Polar side chains and exposed backbone groups are already well served by water, so an antibody that covers them must offer something in exchange. That is the problem at this site on a BON domain-containing protein from Chitinophagaceae, where helices, strands and loops mix such groups with charged and hydrophobic side chains. All structures and binding effects described here come from computation, and none has been measured.

The target sequence: MSSSDFDKHSEELQEKVRLSREAFEIATQLGMKLRTRFQIADLNVAATIQQELVITGRIKSETEREEIMQFLYTEMPGWHINLNLSSVQE

The starting antibody Fv: VH: QVQLQQSGAELARPGASVKLSCKASGYIFTSGFIQWLKQRPGQGLEWIGAIYTYNGDTKFTQKFKDKATLTADKSSTTAYMQLSSLASEDSAVYYCARGYGLRPYLAYWGQGTTLTVSS VL: QAVVTQESALTTSPGETVTLTCRSSTGAVTEDHYANWVQEKPDHLFTGLIGGTSNRIPGVPARFSGSLIGDKAALIITGAQTEDEAIYFCALLYIGLWVFGGGTKLTVL

The predicted pose of the binder on its target:
């Protein structure tokens, strides 16, 4: 393995770490905004280095799901959104 | 460093199809979207659409949804745009672009591919 | 069907500060439009400068900055250089779709 190959591998690892930190910050910020704006029980917000948001929790109605999705489109442009909310009235 | 290397110039006849490529390197290919744009001589830029390279989901403007097909190949880290039923108005320079990190900015651009459609 | 409008051309001199603007036909430009500024140099060389109104892309010289001024997005070049002679496009985001302005040709004499 040349020193050039070692340097490329190290740069890729550093980039994954940087992206993971950015994803964590984004998920944390979005979680706070969602808790302020909506009533979602057991809310969990995860963000991936693939620019995917995975949001889980429980809501009172499907009307609220539509409102949350619209908010996410406005707040998180350019992200692939995976919204997994269940209604407590099921 | 992020690089987007596009395929070479194309000359096509009306009614034909062409497939343009965008080879990505220097970042995690499955992170985010590859955007596609069109620039005609003396005119501004038009956003065509984007592909989420992780799973192949696509978005298009209404104008291009029946004109363009976007695909991606993870193993070669290459995105493709196929343009069908070519007409003179399809003559343009086409770009691929992507964001910075996890931000949906128009940060890094390919060098463009010139398409000429002539009778 | 939003229209994004930019000055068609501006002239400045080395060392001067120049401001390019970007207007939306739908009303005031806000942070939710995620204004982007992109530079085009000869032979179709495109480089992103600013994203999300004010965030400088890494490697972009500090003389480039972005903000909202009044109802418009702005690109500010503080202390213009001769190599800054280029076409500058702004792009605004409308519910997942990018719309570009017509571009501003900046001449540095």
């Amino acid at each position: 393995m040349s020193s050039s190959d070692f340097d490329k591998h190290s740069e890729e690892l550093q980039e994954k770490v940087r992206l993971s930190r950015e994803a964590f910050e984004i998920a944390t910020q979005l979680g706070m905004k969602l808790r302020t704006r909506f009533q979602i029980a057991d809310l969990n917000v995860a963000a991936t280095i693939q620019q995917e948001l995975v949001i889980t929790g429980r809501i009172k109605s499907e009307t609220e799901r539509e409102e949350i999705m619209q908010f996410l489109y406005t707040e998180m442009p350019g992200w692939h959104i995976n919204l997994n909310l269940s209604s407590v009235q099921e | 460093q992020v690089q987007l290397q596009q395929s070479g110039a194309e000359l096509a006849r009306p009614g034909a199809s062409v497939k343009l490529s965008c080879k990505a390197s220097g970042y995690i290919f499955t992170s985010g979207f590859i955007q596609w744009l069109k620039q005609r001589p003396g005119q501004g830029l038009e956003w065509i659409g984007a592909i989420y390279t992780y799973n192949g989901d696509t978005k298009f403007t209404q104008k291009f949804k029946d004109k363009a097909t976007l695909t991606a190949d993870k193993s070669s880290t290459t995105a493709y745009m196929q343009l069908s039923s070519l007409a003179s108005e399809d003559s343009a320079v086409y770009y691929c672009a992507r964001g910075y990190g996890l931000r949906p900015y128009l940060a890094y651009w390919g060098q463009g591919t010139t398409l000429t459609v002539s009778s | 069907q939003a229209v994004v409008t930019q000055e068609s051309a501006l002239t400045t001199s080395p060392g001067e500060t120049v401001t390019l603007t970007c207007r939306s036909s739908t009303g005031a430009v806000t942070e939710d439009h995620y204004a982007n500024w992109v530079q085009e140099k000869p032979d179709h060389l495109f480089t992103g400068l600013i994203g999300g109104t004010s965030n400088r892309i890494p490697g972009v010289p500090a003389r480039f900055s972005g903000s909202l001024i009044g109802d418009k997005a702005a690109l500010i070049i503080t202390g213009a250089q001769t190599e800054d002679e280029a076409i500058y496009f702004c792009a605004l985001l409308y519910i997942g779709l990018w719309v570009f302005g017509g571009g501003t040709k900046l001449t540095v004499l």

Numbering is sequential along each chain. Antibody residues are marked HC (heavy chain) or LC (light chain), and unmarked residues belong to the target. Each mutant is compared with the parent sequence, the best design up to that point.

Should HC F33Y be adopted, the target is predicted to be held about as tightly as before. This CDR-H1 phenylalanine lies against G78 in a target loop, and tyrosine does the same. The ring is preserved and the added hydroxyl finds no steady partner, which probably explains the indifference. The parent sequence stays.

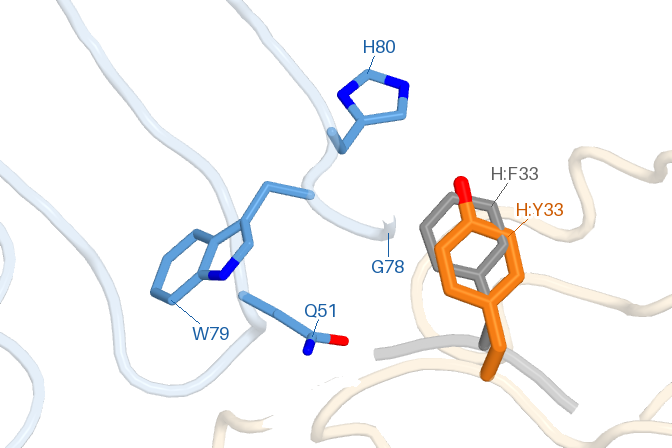
HC F33Y near Q51, G78, W79 and H80, with the old side chain gray, the new one orange and target residues blue. Dashes in these pictures mark polar contacts in a single prediction; some don't hold up in repeat predictions, and the text doesn't count them.

The predicted binding verdict on HC I28M/L102V is steady, so neither is kept. In CDR-H1, methionine trades the isoleucine's contacts with K16 and L19 for I49. In CDR-H3, valine still reaches L19, E22, I49 and W79, but loses the packing on A23 and Q51 and the backbone hydrogen bonds to E22 and W79. HC S31 and LC Y34 also lose hydrogen bonds. New packing on H80 and G78 by other heavy-chain residues may compensate.

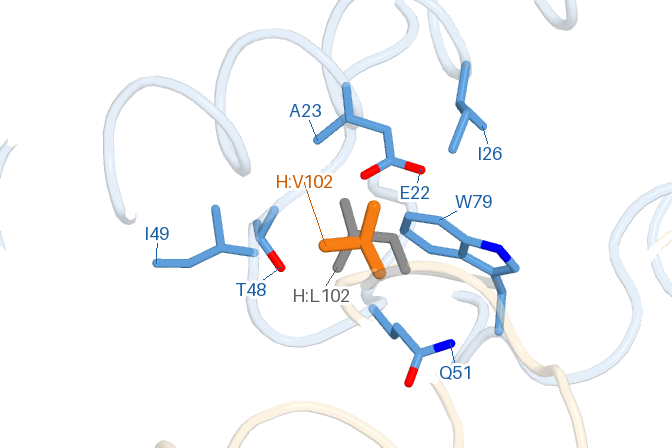
HC L102V among target residues including E22, A23, I26, I49, Q51 and W79.

Judged against the parent sequence, LC I95M confers no real change in predicted binding. The CDR-L3 isoleucine has no steady contact with the target, and the longer methionine only grazes Q70 on a helix. So glancing a contact presumably buries little surface, and the replacement is set aside.

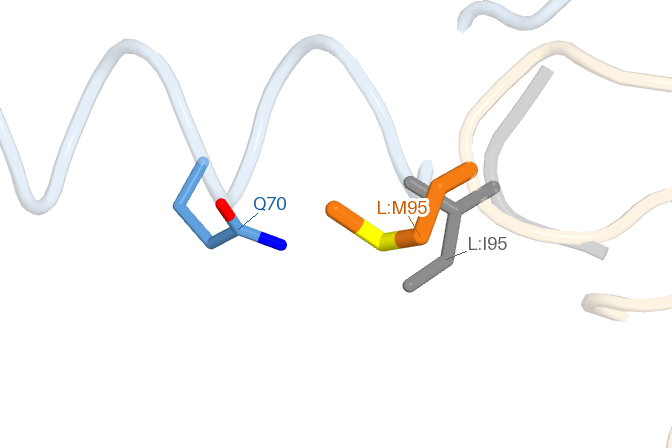
LC I95M beside target Q70.

With HC F33Y/LC I95R, the target is expected to be held about equally tightly. The tyrosine again rests on G78, while the arginine reaches out to hydrogen-bond with Q70. A bond between flexible polar side chains often barely repays the water it displaces, which may be the case here. The starting design remains the parent sequence.

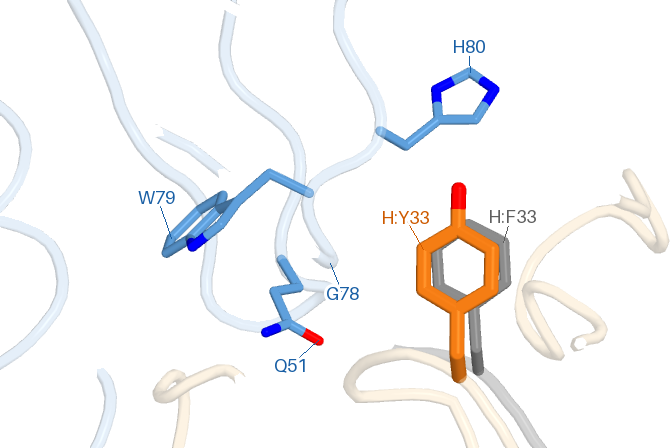
HC F33Y with target Q51, G78, W79 and H80.

For HC G101Y, the computed binding verdict is greatly improved. The CDR-H3 glycine only brushes L19 and E22, whereas tyrosine packs on L19. The neighbours adjust too: HC L102 gains I26 while giving up I49 and its backbone bond to E22, HC F33 gains H80, and LC Y34 bonds to the backbone of T74. Covering a helix leucine with a ring is a plausible source of the gain, and replacing glycine may also steady the loop. This mutant becomes the parent sequence.

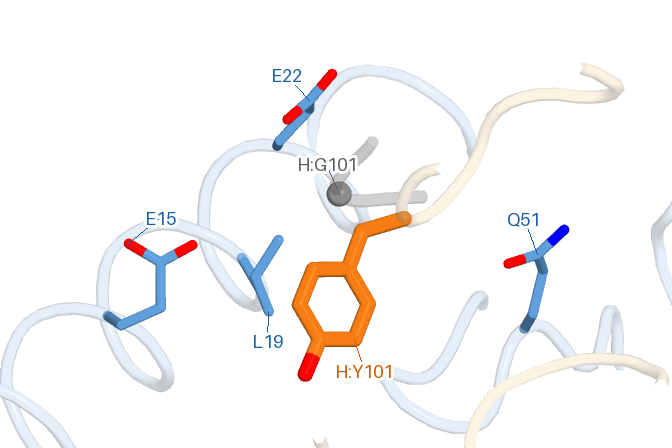
HC G101Y with target E15, L19, E22 and Q51.

Set against this new parent sequence, LC L93S/I95M confers better predicted binding. In CDR-L3, serine retains only a trace of the leucine's contact with P77, but methionine now packs on Q70 and Y73, where isoleucine just skimmed Q70. LC Y34 gains packing on E75 and loses its bond to T74. Since methionine did little earlier, the smaller neighbour or the altered CDR-H3 may help it settle against the helix. Both replacements are carried forward.

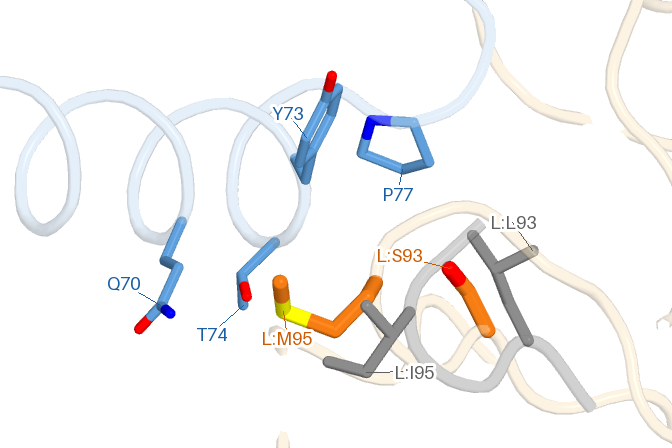
LC L93S and LC I95M with target Q70, Y73, T74 and P77.

Should HC F33Q be adopted, the target is predicted to be held far more weakly. By now the phenylalanine spans G78, W79 and H80. Glutamine keeps only G78, adding a backbone hydrogen bond to Q51. HC Y52 shifts toward G78 and W79, and the bonds from HC S31, HC G32 and HC Y52 to the backbone of I49 and Q50 disappear. The ring seems to position its neighbours as well as make contacts of its own, and it stays.

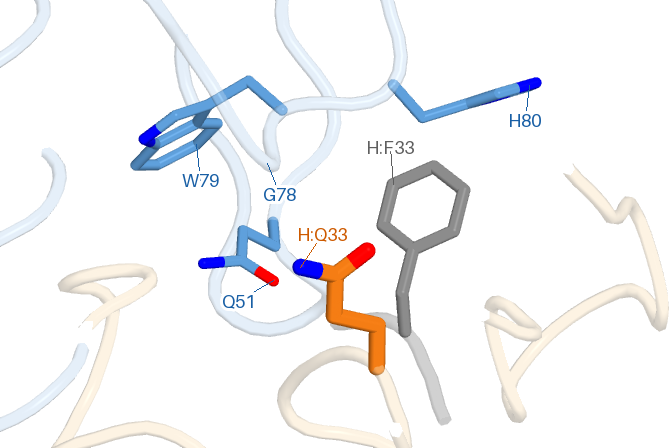
HC F33Q with target Q51, G78, W79 and H80.

On the reversion LC M95I, the predicted binding verdict is worsened. Isoleucine still packs on Y73 but lets go of Q70. This isolates a contribution from methionine in the present background, probably because its unbranched chain can lie along both residues. It does not tell us whether LC S93 helps. The parent sequence keeps methionine.

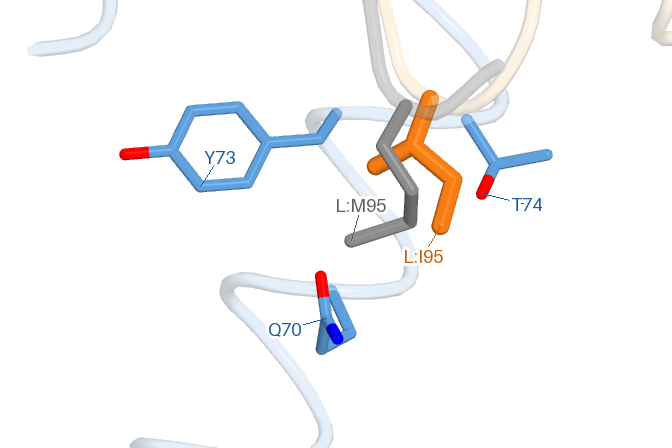
LC M95I with target Q70, Y73 and T74.

Relative to the parent sequence, HC G32V confers greatly diminished binding in the model. The CDR-H1 glycine makes a backbone-to-backbone hydrogen bond with Q50. Valine packs on Q50 and Q51 and bonds to Q51 through its backbone, but the original bond goes, along with the HC S31 bond to I49 and the HC L102 contact with I26. A branched side chain probably prevents the close approach these backbones need, so glycine stays.

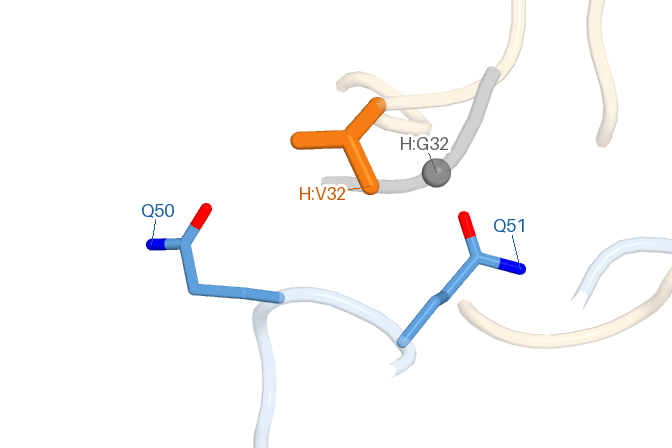
HC G32V with target Q50 and Q51.

If HC F33I is adopted, a weaker hold on the target is expected. Where phenylalanine covers G78 through H80, isoleucine scarcely reaches Q51 and G78. As with glutamine, HC Y52 moves toward G78 and W79, and both it and HC G32 lose their bonds to Q50. Hydrophobicity alone appears insufficient without the reach and flat face of a ring. The parent sequence is unchanged.

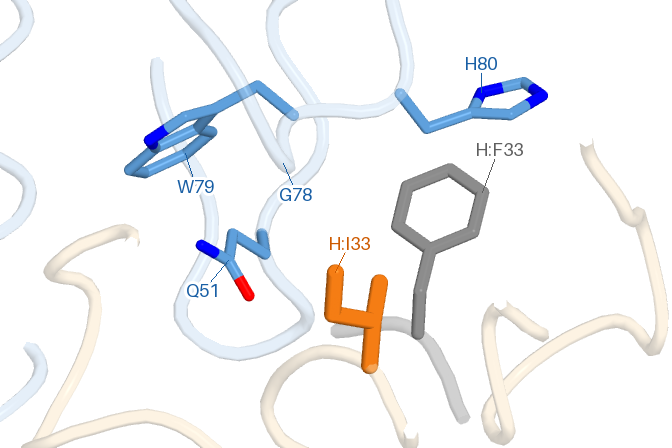
HC F33I with target Q51, G78, W79 and H80.

The modelled binding verdict for HC L102V/P104A is worsened, and the pair is dropped. The CDR-H3 leucine is nested among L19, E22, A23, I26, I49, Q51 and W79, but valine here touches only I26 and loses the backbone bonds to Q51 and W79. Alanine abandons the proline's contact with P77. The HC R103 salt bridge to E22 breaks, while HC Y105 moves onto P77 and G78. The loop appears to rearrange, though valine was tolerated in an earlier pairing and neither replacement can be blamed alone.

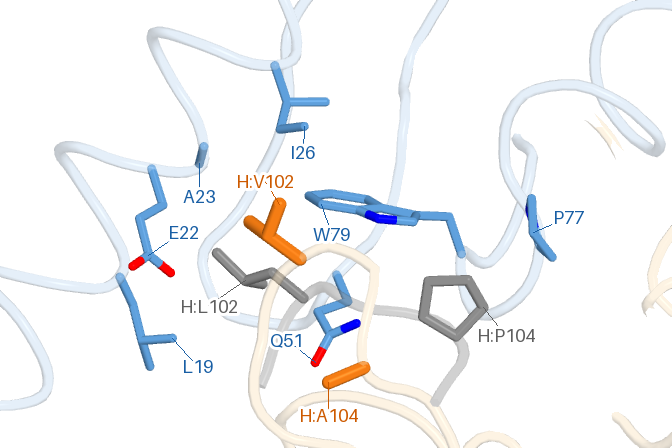
HC L102V and HC P104A with target residues including L19, E22, I26, P77 and W79.

Compared with the parent sequence, HC Y52F/Y54R confers essentially no change in predicted binding. In CDR-H2, phenylalanine forfeits the tyrosine's bond to the Q50 backbone but extends its packing from Q50 and H80 to Q51 and E52. Arginine keeps the contact with Q50 and adds a salt bridge to E52, while HC L102 loses its bond to W79. Gains and losses may cancel, and both tyrosines stay.

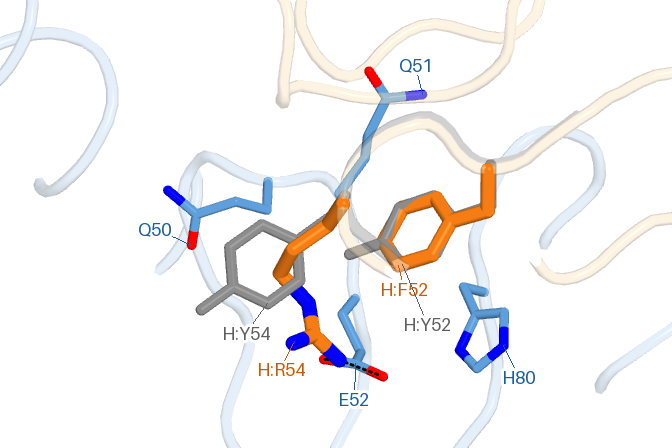
HC Y52F and HC Y54R with target Q50, Q51, E52 and H80.

Should HC I28V/F33L be adopted, the target is predicted to be held more weakly. Valine adds E15 and L19 to the isoleucine's contact with K16, and bonds to E15 through its backbone. Leucine, however, keeps only G78, and the hydrogen bonds to the I49 and Q50 backbone vanish again. The resemblance to the other mutants lacking this ring makes HC F33L the likelier cause, although the pair cannot prove it. Neither is retained.

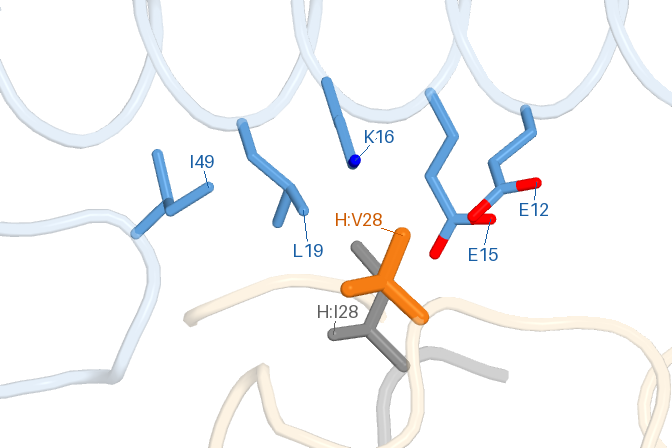
HC I28V with target E12, E15, K16, L19 and I49.

For HC I28E, the expected binding verdict is steady. Isoleucine packs on K16, and one might imagine glutamate pairing with that lysine, but it makes no lasting contact. HC Y54 loses Q50, and HC L102 loses I26 and its bond to W79. The contacts do not explain why this costs so little, though HC I28 itself looks peripheral. The parent sequence stands.

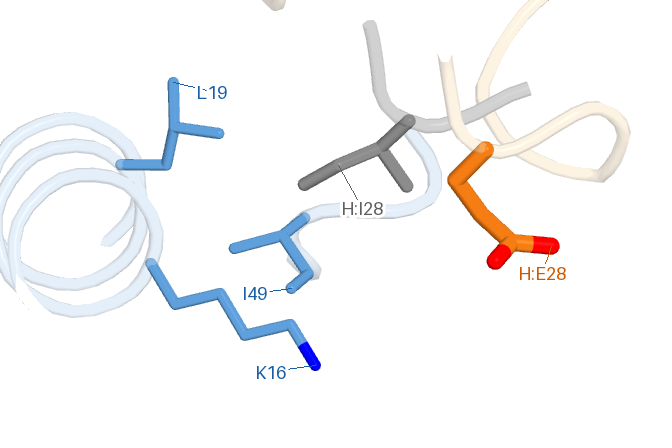
HC I28E with target K16, L19 and I49.

Judged against the parent sequence, HC Y52F/R103F leaves predicted binding about the same. HC F52 again exchanges a hydrogen bond for broader packing, and HC F103 rests against E22 in place of the arginine's salt bridge. That bridge is thus dispensable in this combination, perhaps because solvent screens it or the new packing makes up for it. The pair is not carried forward.

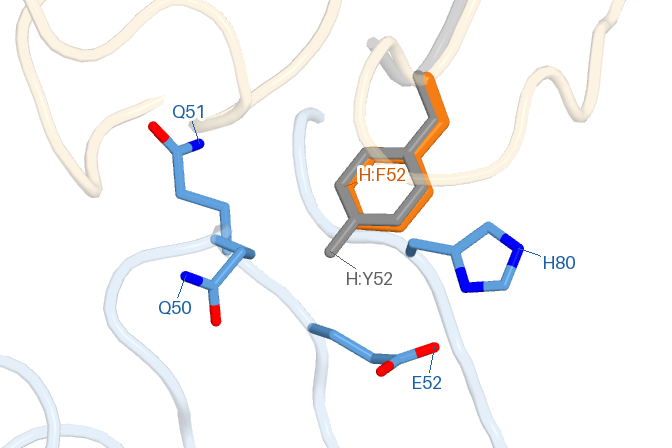
HC Y52F with target Q50, Q51, E52 and H80.

With LC D32Y/Y34G, a far weaker hold on the target is predicted. In CDR-L1, the aspartate packs on T74 but sits close to the like charge of E75, and tyrosine removes that charge while packing on both. Glycine, meanwhile, surrenders everything LC Y34 provides: packing on E75 and P77 and a hydrogen bond to the E75 backbone. That loss probably dominates, leaving the value of LC D32Y alone unknown. Both are discarded.

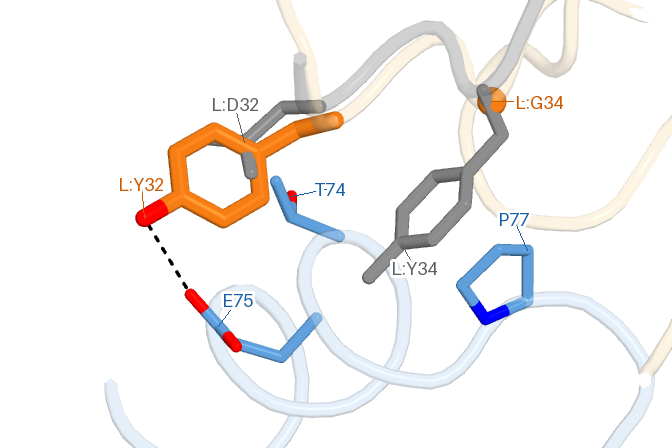
LC D32Y and LC Y34G with target T74, E75 and P77.

The computed binding verdict on HC P104W/LC Y34L is worsened, so the parent sequence stays. Tryptophan extends the proline's contact from P77 to G78, though HC L102 loses its bond to W79. Leucine keeps P77 but neither packs on E75 nor bonds to its backbone. Losing the tyrosine's hold on the helix end could explain the result, but so could losing the proline's constraint on CDR-H3.

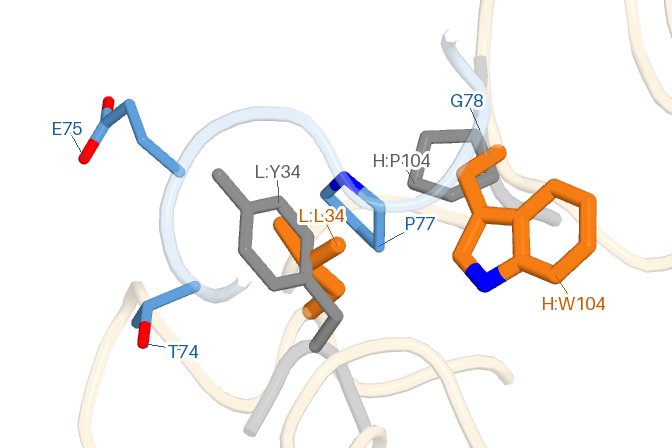
LC Y34L and HC P104W with target T74, E75, P77 and G78.

The best design overall carries HC G101Y and LC L93S/I95M. It is predicted to bind far better than the starting antibody, and its interface is modelled with confidence.

Its sequence: VH: QVQLQQSGAELARPGASVKLSCKASGYIFTSGFIQWLKQRPGQGLEWIGAIYTYNGDTKFTQKFKDKATLTADKSSTTAYMQLSSLASEDSAVYYCARGYYLRPYLAYWGQGTTLTVSS VL: QAVVTQESALTTSPGETVTLTCRSSTGAVTEDHYANWVQEKPDHLFTGLIGGTSNRIPGVPARFSGSLIGDKAALIITGAQTEDEAIYFCALSYMGLWVFGGGTKLTVL

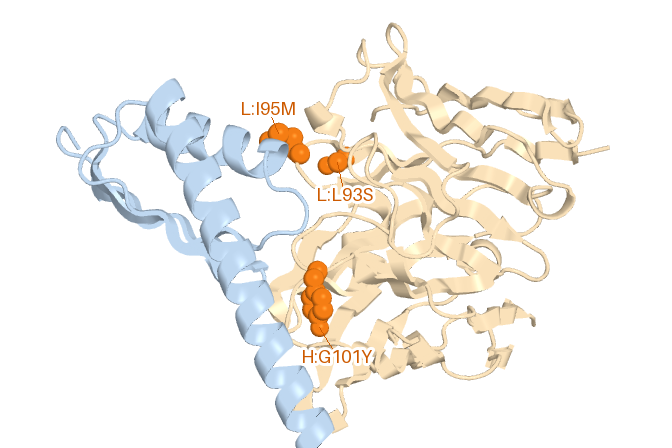
The final complex, with the target pale blue, the antibody pale orange and side chains that differ from the start as orange spheres.

For this target, the predictions favor side chains that lie closely over its surface while preserving hydrogen bonds to its backbone. In the heavy chain, that means tyrosine at HC 101 over L19, an aromatic ring at HC 33 against G78 through H80, and glycine at HC 32 to let the backbone meet Q50. Leucine at HC 102, between the helix and W79, and proline at HC 104, on P77, are the safer choices, though neither was replaced alone. In the light chain, the models favor methionine at LC 95 along Q70 and Y73, in company with LC S93 and HC Y101. They also favor keeping tyrosine at LC 34 against E75 and P77, on the evidence of paired replacements.

HC 28 appears permissive, and HC 52, HC 54 and HC 103 accept the paired changes tried. A new hydrogen bond to Q70 or salt bridge to E52 brings no predicted gain in the mutants that make one. The changes to avoid are a branched side chain at HC 32, loss of the ring at HC 33 or LC 34, and trimming HC 102 and HC 104 together.